# Designing a minibinder against YbeY

Our target is the bacterial endoribonuclease YbeY.

Here is its sequence: MISVLIKRPFSKLVSRSVIKDTANRSIEFLIGADKFDLTIVIGSDKLLQALNIQYLGIDKPTDVLSFASKEIDPDTGIVNLGDIIISYQTAEKQALEAGHLTINEIRLLLIHGVLHLLGYDHFSTAEKEIMWKKQKALLDFQNIQINRIAGDCEFHD

And here is the minibinder we start from: SKLYKEAEDFLDELQSIDKSTVTKEQAKEWVDRFVDLYKKAQEAESAKLGSKAVLFNIKKILRNILKQLIKILDALDDN

Every structure and every effect on binding that follows comes from a computer prediction, not a laboratory measurement.

## Mutant 1

We begin with three replacements in the binder: Tyr38 to Leu on helix 2, and Arg63 to Ser and Lys67 to Met on helix 3. Predicted binding is about the same. Neither version settles into a reliable position on YbeY, so we cannot say what the aromatic ring and two positive charges were doing. The starting sequence remains our working design.

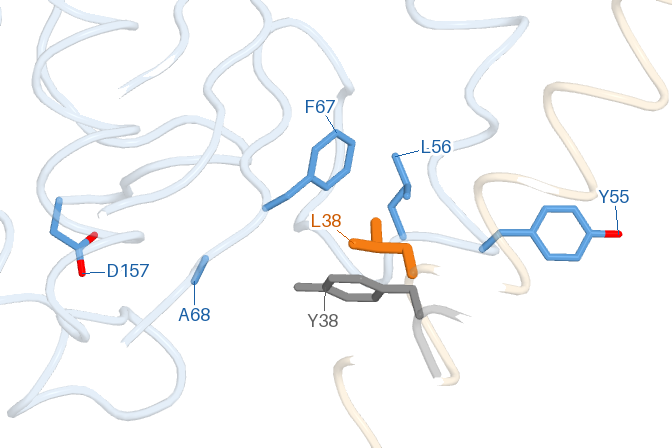
Binder Tyr38 to Leu, with the old side chain gray, the new one orange, and target residues including Tyr55, Phe67 and Ala68 blue. Dashes in these pictures mark polar contacts in a single prediction; some don't hold up in repeat predictions, and the text doesn't count them.

## Mutant 2

Next come Phe56 to Leu, Arg63 to Tyr and Ile70 to Met, all on binder helix 3. This mutant is predicted to bind worse. One position loses a ring and another trades its charge for one, but with no dependable pose, contacts cannot explain the result.

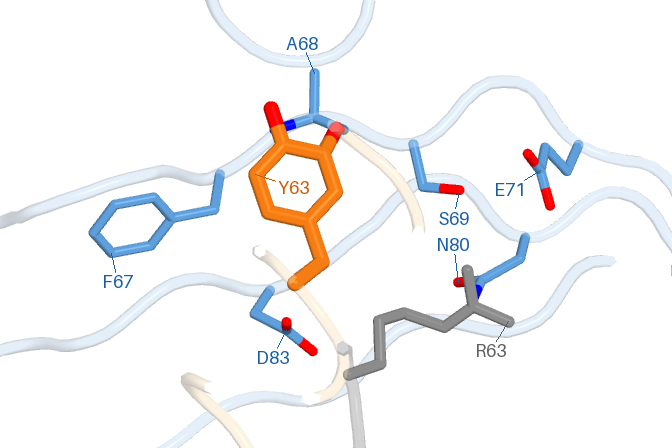
Binder Arg63 to Tyr, with target Ser69, Asn80 and Asp83.

## Mutant 3

Now take Asp32 to Glu and Gln42 to Glu on binder helix 2, with Leu66 to Phe on helix 3. The computed outcome is essentially a tie.

We do get a pose to look at, though. The binder's Phe66 lies against target Val41, Leu51, Asp83 and Ile85, a mostly hydrophobic patch. Binder Glu32 rests on target Gln54, and binder Glu42 grazes target Tyr55. These plausible contacts bring no predicted advantage, so we keep the working design.

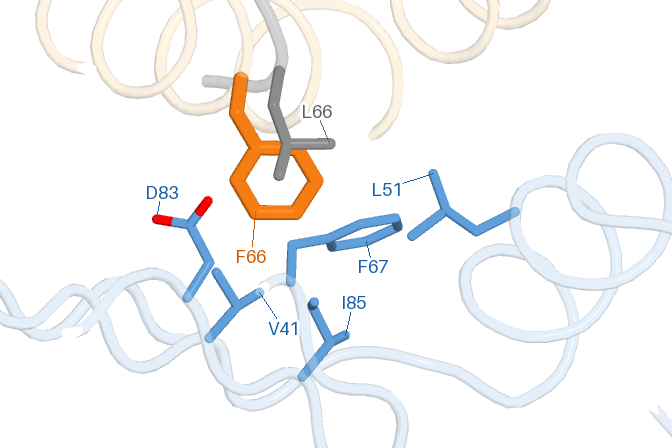
Binder Leu66 to Phe, with target Val41, Leu51, Asp83 and Ile85.

## Mutant 4

Here Leu66 to Phe returns, paired with Lys60 to Arg on the same binder helix. The pair is computed to be unfavorable. This time the placement is uncertain, so a larger hydrophobic side chain at position 66 does not guarantee a defined interface.

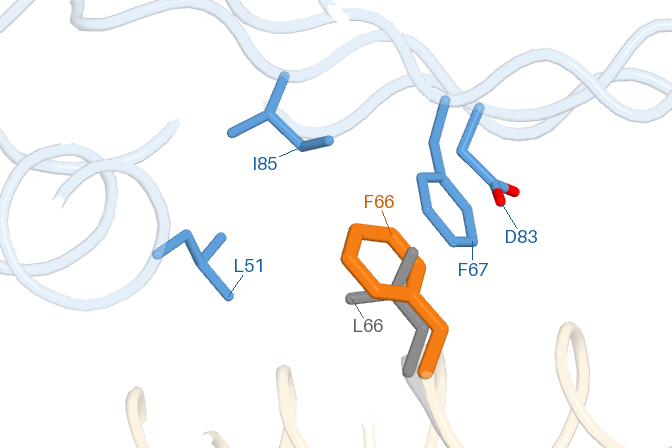
Binder Leu66 to Phe, with target Leu51, Phe67, Asp83 and Ile85.

## Mutant 5

What about Phe56 to Arg and Asp74 to Arg, toward opposite ends of binder helix 3? The result is a predicted loss. The helix becomes considerably more positive without finding a clear site on the target, and we cannot separate the effects of the two arginines.

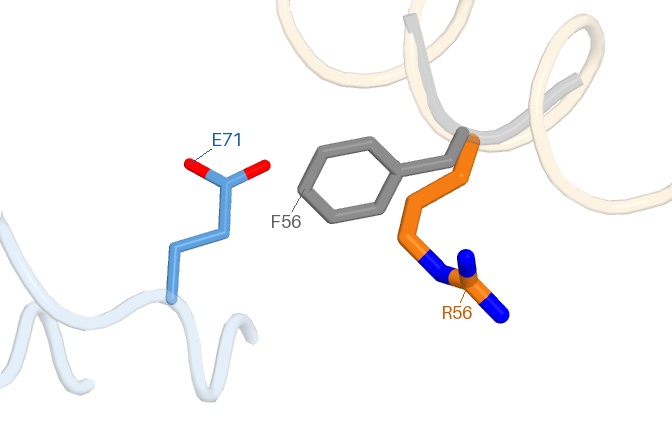
Binder Phe56 to Arg, with target Glu71 and the old binder superimposed on the new pose.

## Mutant 6

This mutant combines Asp32 to Ile on binder helix 2 with Asp77 to Glu on helix 3. It is level with the working design by the score. One acid becomes hydrophobic and the other grows by a carbon, while the binding mode stays unresolved.

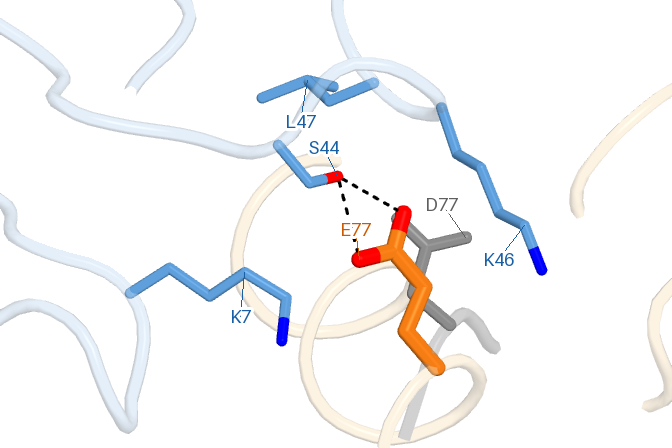
Binder Asp77 to Glu, with target Lys7, Ser44 and Lys46.

## Mutant 7

We move to Lys28 to Arg on binder helix 2, plus Ile70 to Val and Asp77 to Leu on helix 3. Predicted binding hardly moves. The first two replacements are conservative and the third removes a charge, but there is no trustworthy interface in which to interpret them.

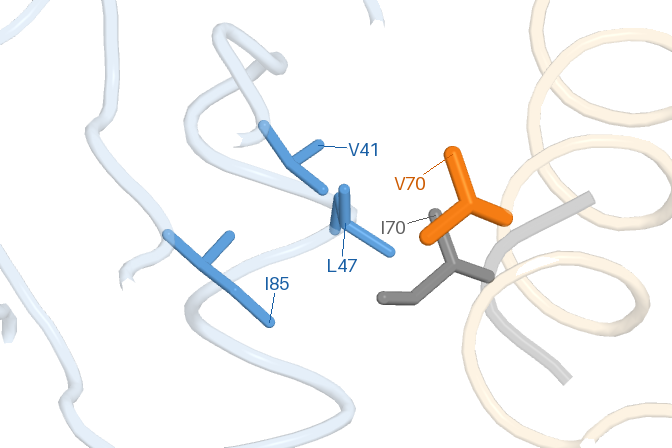
Binder Ile70 to Val, with target Val41, Leu47 and Ile85.

## Mutant 8

Consider Gln42 to Asn on binder helix 2, with Lys60 to Met and Arg63 to Tyr on helix 3. This combination is inferior by the score. Tyrosine at position 63 has now featured in two predicted losses, although both involve other replacements and neither gives contacts we can rely on.

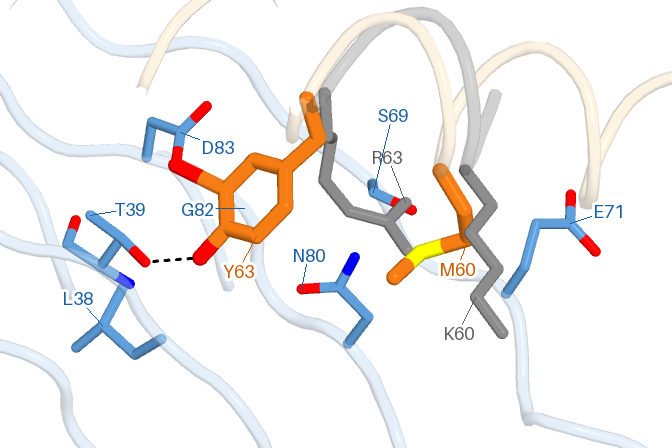
Binder Arg63 to Tyr and Lys60 to Met, with target Thr39, Glu71, Asn80 and Asp83.

## Mutant 9

Now we have Val35 to Glu on binder helix 2, and Phe56 to Lys and Lys67 to Arg on helix 3. The mutant is predicted to bind worse. Two hydrophobic side chains become charged, which might make them harder to bury, but without a settled pose that is only a guess.

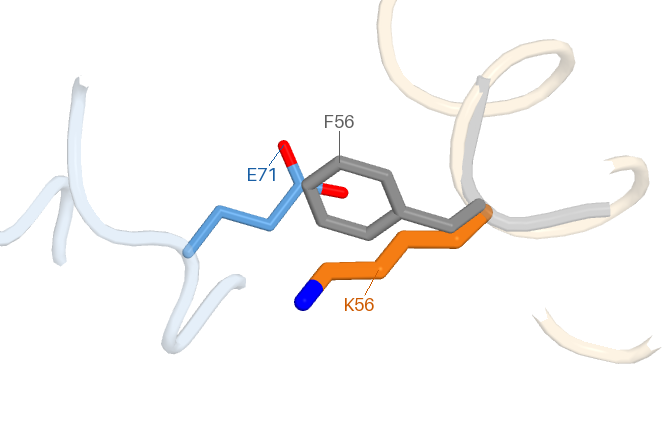
Binder Phe56 to Lys, with target Glu71 and the old binder overlaid on the new pose.

## Mutant 10

On binder helix 3 we try Arg63 to Lys, Leu66 to Ile and Leu73 to Val. Together they are computed to be unfavorable. Each keeps its chemical class, though isoleucine and valine branch near the backbone and generally suit helices less well than leucine. That may contribute, but the complex is too uncertain to tell us.

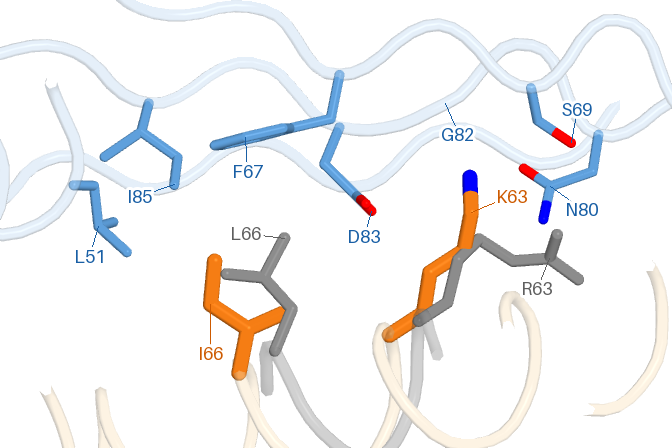
Binder Arg63 to Lys and Leu66 to Ile, with target Leu51, Phe67 and Asp83.

## Mutant 11

Next are Lys28 to Gly and Val35 to Leu on binder helix 2, with Asp74 to Ala on helix 3. We get a predicted loss. Glycine could loosen its helix, though we have no credible contacts to offer an explanation. Our working design is still the starting sequence.

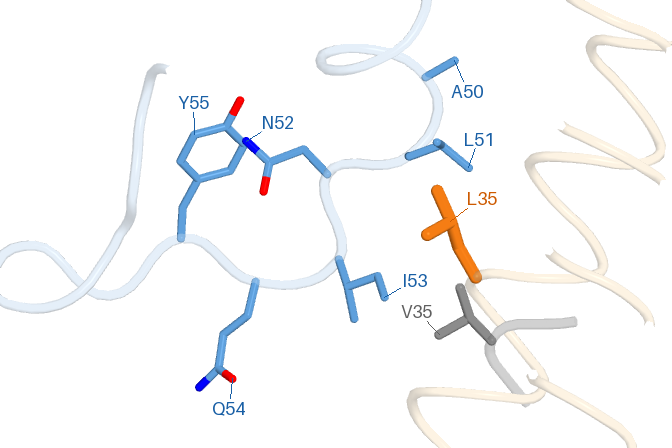
Binder Val35 to Leu, with target Leu51, Gln54 and Tyr55.

## Mutant 12

Take Phe56 to Tyr, Asp74 to Trp and Ala75 to Ile, all on binder helix 3. This mutant is predicted to bind far better, and it becomes the working design.

Where there was no clear pose, we now have one. The binder's Tyr56 lies against target Glu71, Ile72 and Asp73, and hydrogen bonds to that aspartate. Tyrosine offers a ring plus a hydroxyl, a sensible match for a partly acidic patch. Five turns along the helix, binder Trp74 covers target Leu5, Ile6, Lys7 and Val41, a largely hydrophobic surface that should welcome an indole more than a carboxylate.

Binder Ile75 makes no consistent contact. We can infer that the two aromatics anchor the helix at both ends, but this mutant does not isolate either.

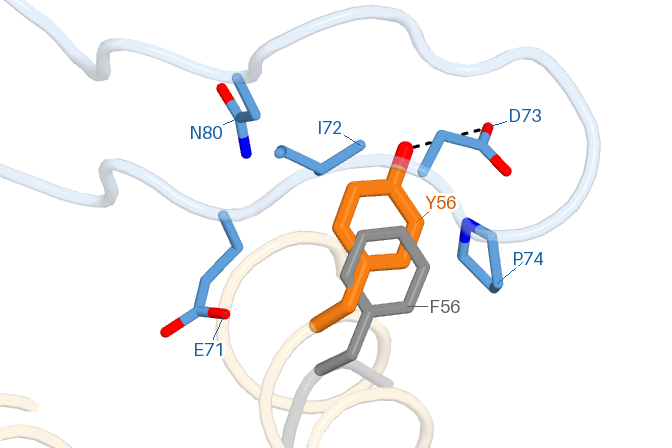
Binder Phe56 to Tyr, with target Glu71, Ile72 and Asp73.

## Mutant 13

From this working design we make Phe34 to Met on helix 2 and Trp74 to Ile on helix 3. The pair is computed to be unfavorable, and we leave it behind.

Binder Phe34 rests on target Phe67, a contact that methionine fails to hold. Binder Ile74 only brushes target Lys7 and Val41, where tryptophan covers a broad patch. Elsewhere, binder Ile70 picks up target Ile85, but binder Tyr38, Lys59 and Arg63 lose contacts with target Ala68, Ser69 and Thr39, respectively. One or both rings probably help seat the whole binder.

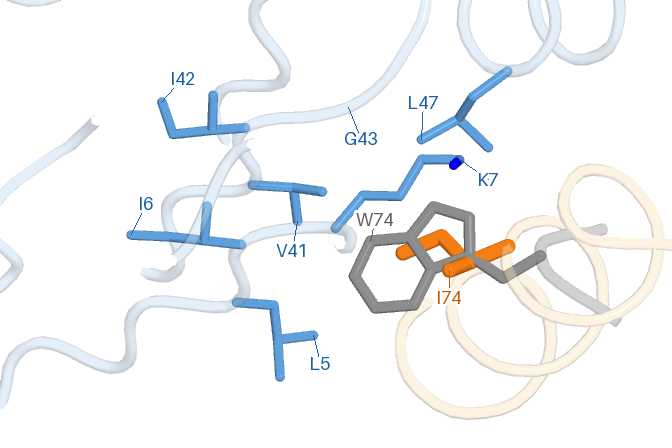
Binder Trp74 to Ile, with target Leu5, Ile6, Lys7 and Val41.

## Mutant 14

Here we pair Ser20 to Lys, in a binder loop, with Asp77 to Glu on helix 3. This is a predicted gain, and both replacements carry forward.

The contacts do not readily explain it. Position 20 has no lasting contact before or after. At position 77, either acid touches target Lys7 and Lys46 and hydrogen bonds to target Ser44, and glutamate actually loses the salt bridges to those lysines. Binder Val31 does gain contact with target Gln54. Recall that Asp77 to Glu was part of a tie in mutant 6, so the background or the accompanying replacement may matter.

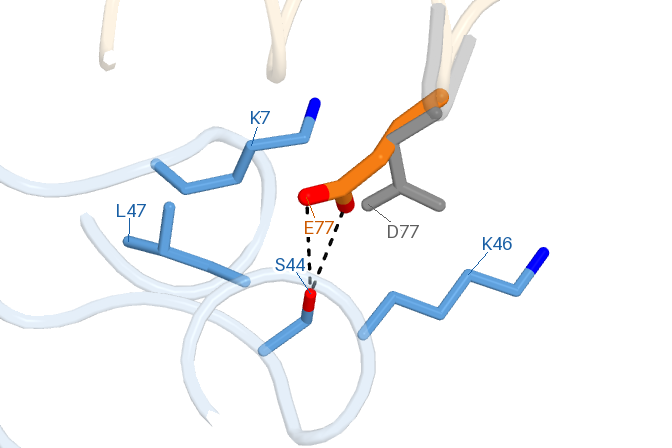
Binder Asp77 to Glu, with target Lys7, Ser44, Lys46 and Leu47.

## Mutant 15

Now come Val35 to Leu on binder helix 2, and Leu62 to Val and Lys67 to Asp on helix 3. The mutant is superior by the score and becomes our working design.

Binder Leu35 keeps valine's contacts with target Gln54 and Tyr55 and also reaches target Phe67. Position 62 remains out of steady contact. Binder Asp67 gives up lysine's contact with target Thr39 and just skims target Leu5.

Look also at the polar network. Binder Arg63 gains a salt bridge to target Asp37 and a hydrogen bond to the backbone of target Gly82, while target Asn80 switches its hydrogen bond from binder Arg63 to binder Tyr56. Meanwhile, binder Val31 and Lys39 let go of target Gln54 and Tyr55. Leucine's reach and the rearranged network may both help, but Val35 to Leu also appeared in the predicted loss of mutant 11, so any benefit seems to depend on context.

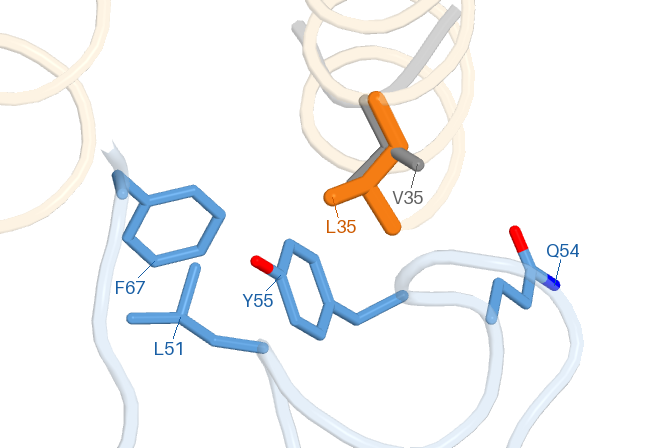
Binder Val35 to Leu, with target Gln54, Tyr55 and Phe67.

## Mutant 16

We turn to Tyr38 to Gln on binder helix 2, with Tyr56 to Thr and Arg63 to Tyr on helix 3. This mutant is predicted to bind far worse, so the working design stands.

Binder Gln38 still touches target Phe67, but loses target Tyr55 and the hydrogen bond to the target's Ala68 backbone. Binder Tyr56 spans target Glu71 through Pro74 and hydrogen bonds to target Asp73 and Asn80, whereas the small threonine scarcely reaches Glu71. Binder Tyr63 lies against target Asp83, but lacks arginine's salt bridges to target Asp37 and Asp83 and its hydrogen bonds to target Thr39 and Gly82.

Binder Lys59 also loses its salt bridge to target Glu71, and binder Leu66 leaves target Leu51. The size of the predicted loss likely reflects several interactions failing together.

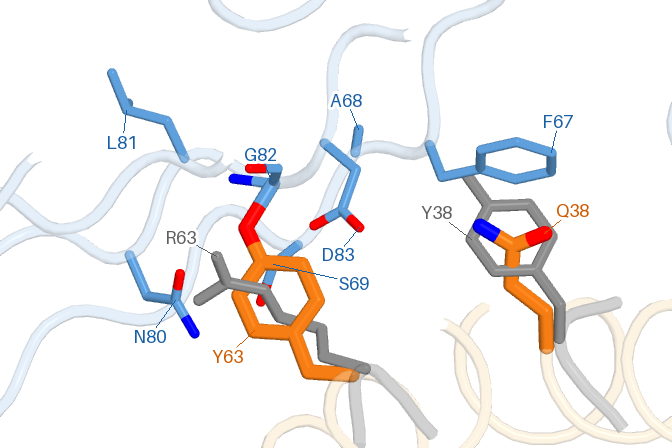
Binder Arg63 to Tyr and Tyr38 to Gln, with target Phe67, Ala68, Gly82 and Asp83.

## Mutant 17

What about Glu45 to Arg on binder helix 2, with Arg63 to Val on helix 3? The outcome is a predicted loss, and neither is kept.

Binder Glu45 sits near the like charge of target Glu71. Arginine turns that into a salt bridge, but approaches the positive target Lys70, and binder Lys59 loses its own bridge to Glu71 while gaining a hydrogen bond to the target's Ala68 backbone. Binder Val63, short and nonpolar, makes only glancing contact with target Ser69, Asn80 and Asp83. Losing the Arg63 network plausibly outweighs anything the new bridge provides.

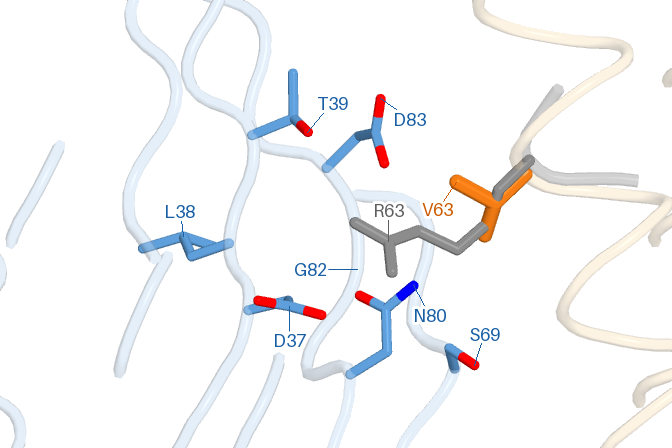
Binder Arg63 to Val, with target Asp37, Thr39, Gly82 and Asp83.

## Mutant 18

This mutant carries Asp32 to Glu and Tyr38 to Glu on binder helix 2, and Lys59 to Asn on helix 3. It is computed to be roughly neutral, and the working design stays.

Binder Glu32 rests on target Ile53, where aspartate only grazed target Gln54. Binder Glu38 keeps target Phe67 but loses target Tyr55 and the Ala68 backbone hydrogen bond, which binder Gln42 takes over. Binder Asn59 still touches target Glu71, without the salt bridge or the contacts to target Ser69. Binder Arg63 loses its bridge to target Asp37 and replaces binder Tyr56 as the partner of target Asn80. Such compensation may explain why the changes are tolerated.

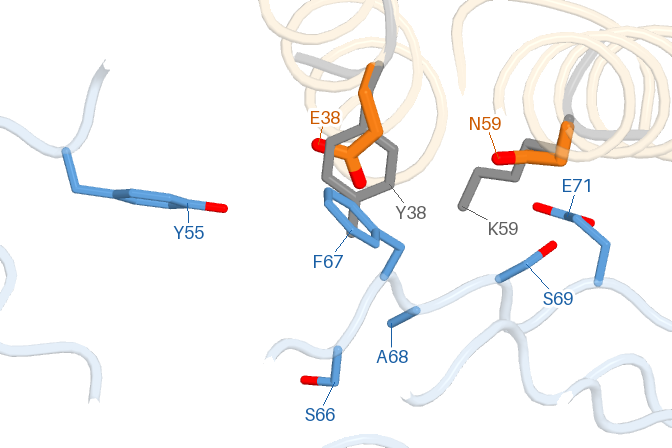
Binder Tyr38 to Glu and Lys59 to Asn, with target Tyr55, Phe67, Ala68, Ser69 and Glu71.

## Mutant 19

Consider Asp67 to His and Ile70 to Val on binder helix 3. Predicted binding is about unchanged, so neither is adopted. Binder His67 exchanges a faint contact with target Leu5 for packing against target Thr39 and a hydrogen bond to target Asp83. The smaller binder Val70 keeps target Leu47 but loses target Val41, while binder Leu66 gains target Ile85. The added and lost contacts may simply cancel.

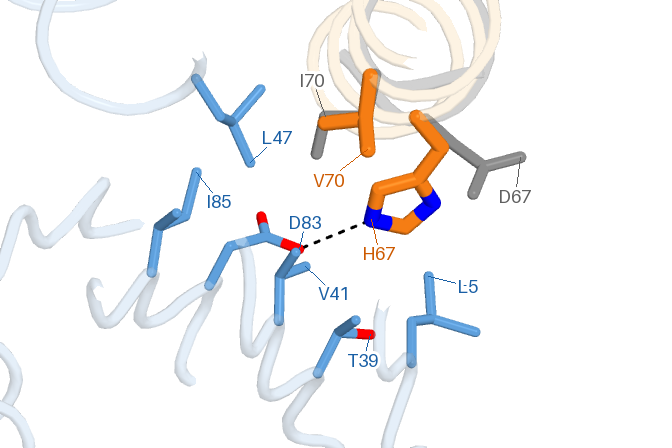
Binder Ile70 to Val and Asp67 to His, with target Thr39, Val41, Leu47 and Asp83.

## What YbeY wants from a binder

The best design overall is mutant 15, which has a confidently modelled interface and is predicted to bind far better than the start. It carries Ser20 to Lys, Val35 to Leu, Phe56 to Tyr, Leu62 to Val, Lys67 to Asp, Asp74 to Trp, Ala75 to Ile and Asp77 to Glu.

Here is its sequence: SKLYKEAEDFLDELQSIDKKTVTKEQAKEWVDRFLDLYKKAQEAESAKLGSKAVLYNIKKIVRNILDQLIKILWILEDN

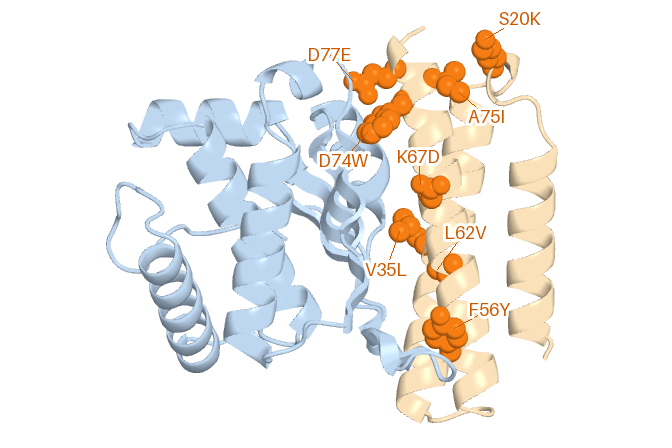
The whole final complex, with the target pale blue, the binder pale orange, and side chains that differ from the start as orange spheres.

Because the replacements always come in groups, our lessons about single positions are inferences. The predictions favor a binder whose helix 3 has an aromatic anchor toward each end: Tyr56 to pack and hydrogen bond around target Asp73, and Trp74 to cover target Leu5, Lys7, Val41 and Leu47. Between them, they favor binder Arg63, long and positive, reaching target Asp37 and Asp83.

Hydrophobic side chains fill out the modelled interface. Binder Leu66, Ile70 and Leu73 meet the surface around target Leu47 and Leu51, while binder Phe34, Leu35 and Tyr38 gather around target Phe67. At the edge, the binder's acidic Glu77 and Asp78 face target Lys7. Binder positions 32, 38, 59, 67 and 70 show some latitude, at least in the combinations we have seen.

What the predictions disfavor are combinations that remove the binder's rings at positions 34, 56 or 74, or that put an uncharged residue at position 63 once its arginine is engaged with the target's aspartates.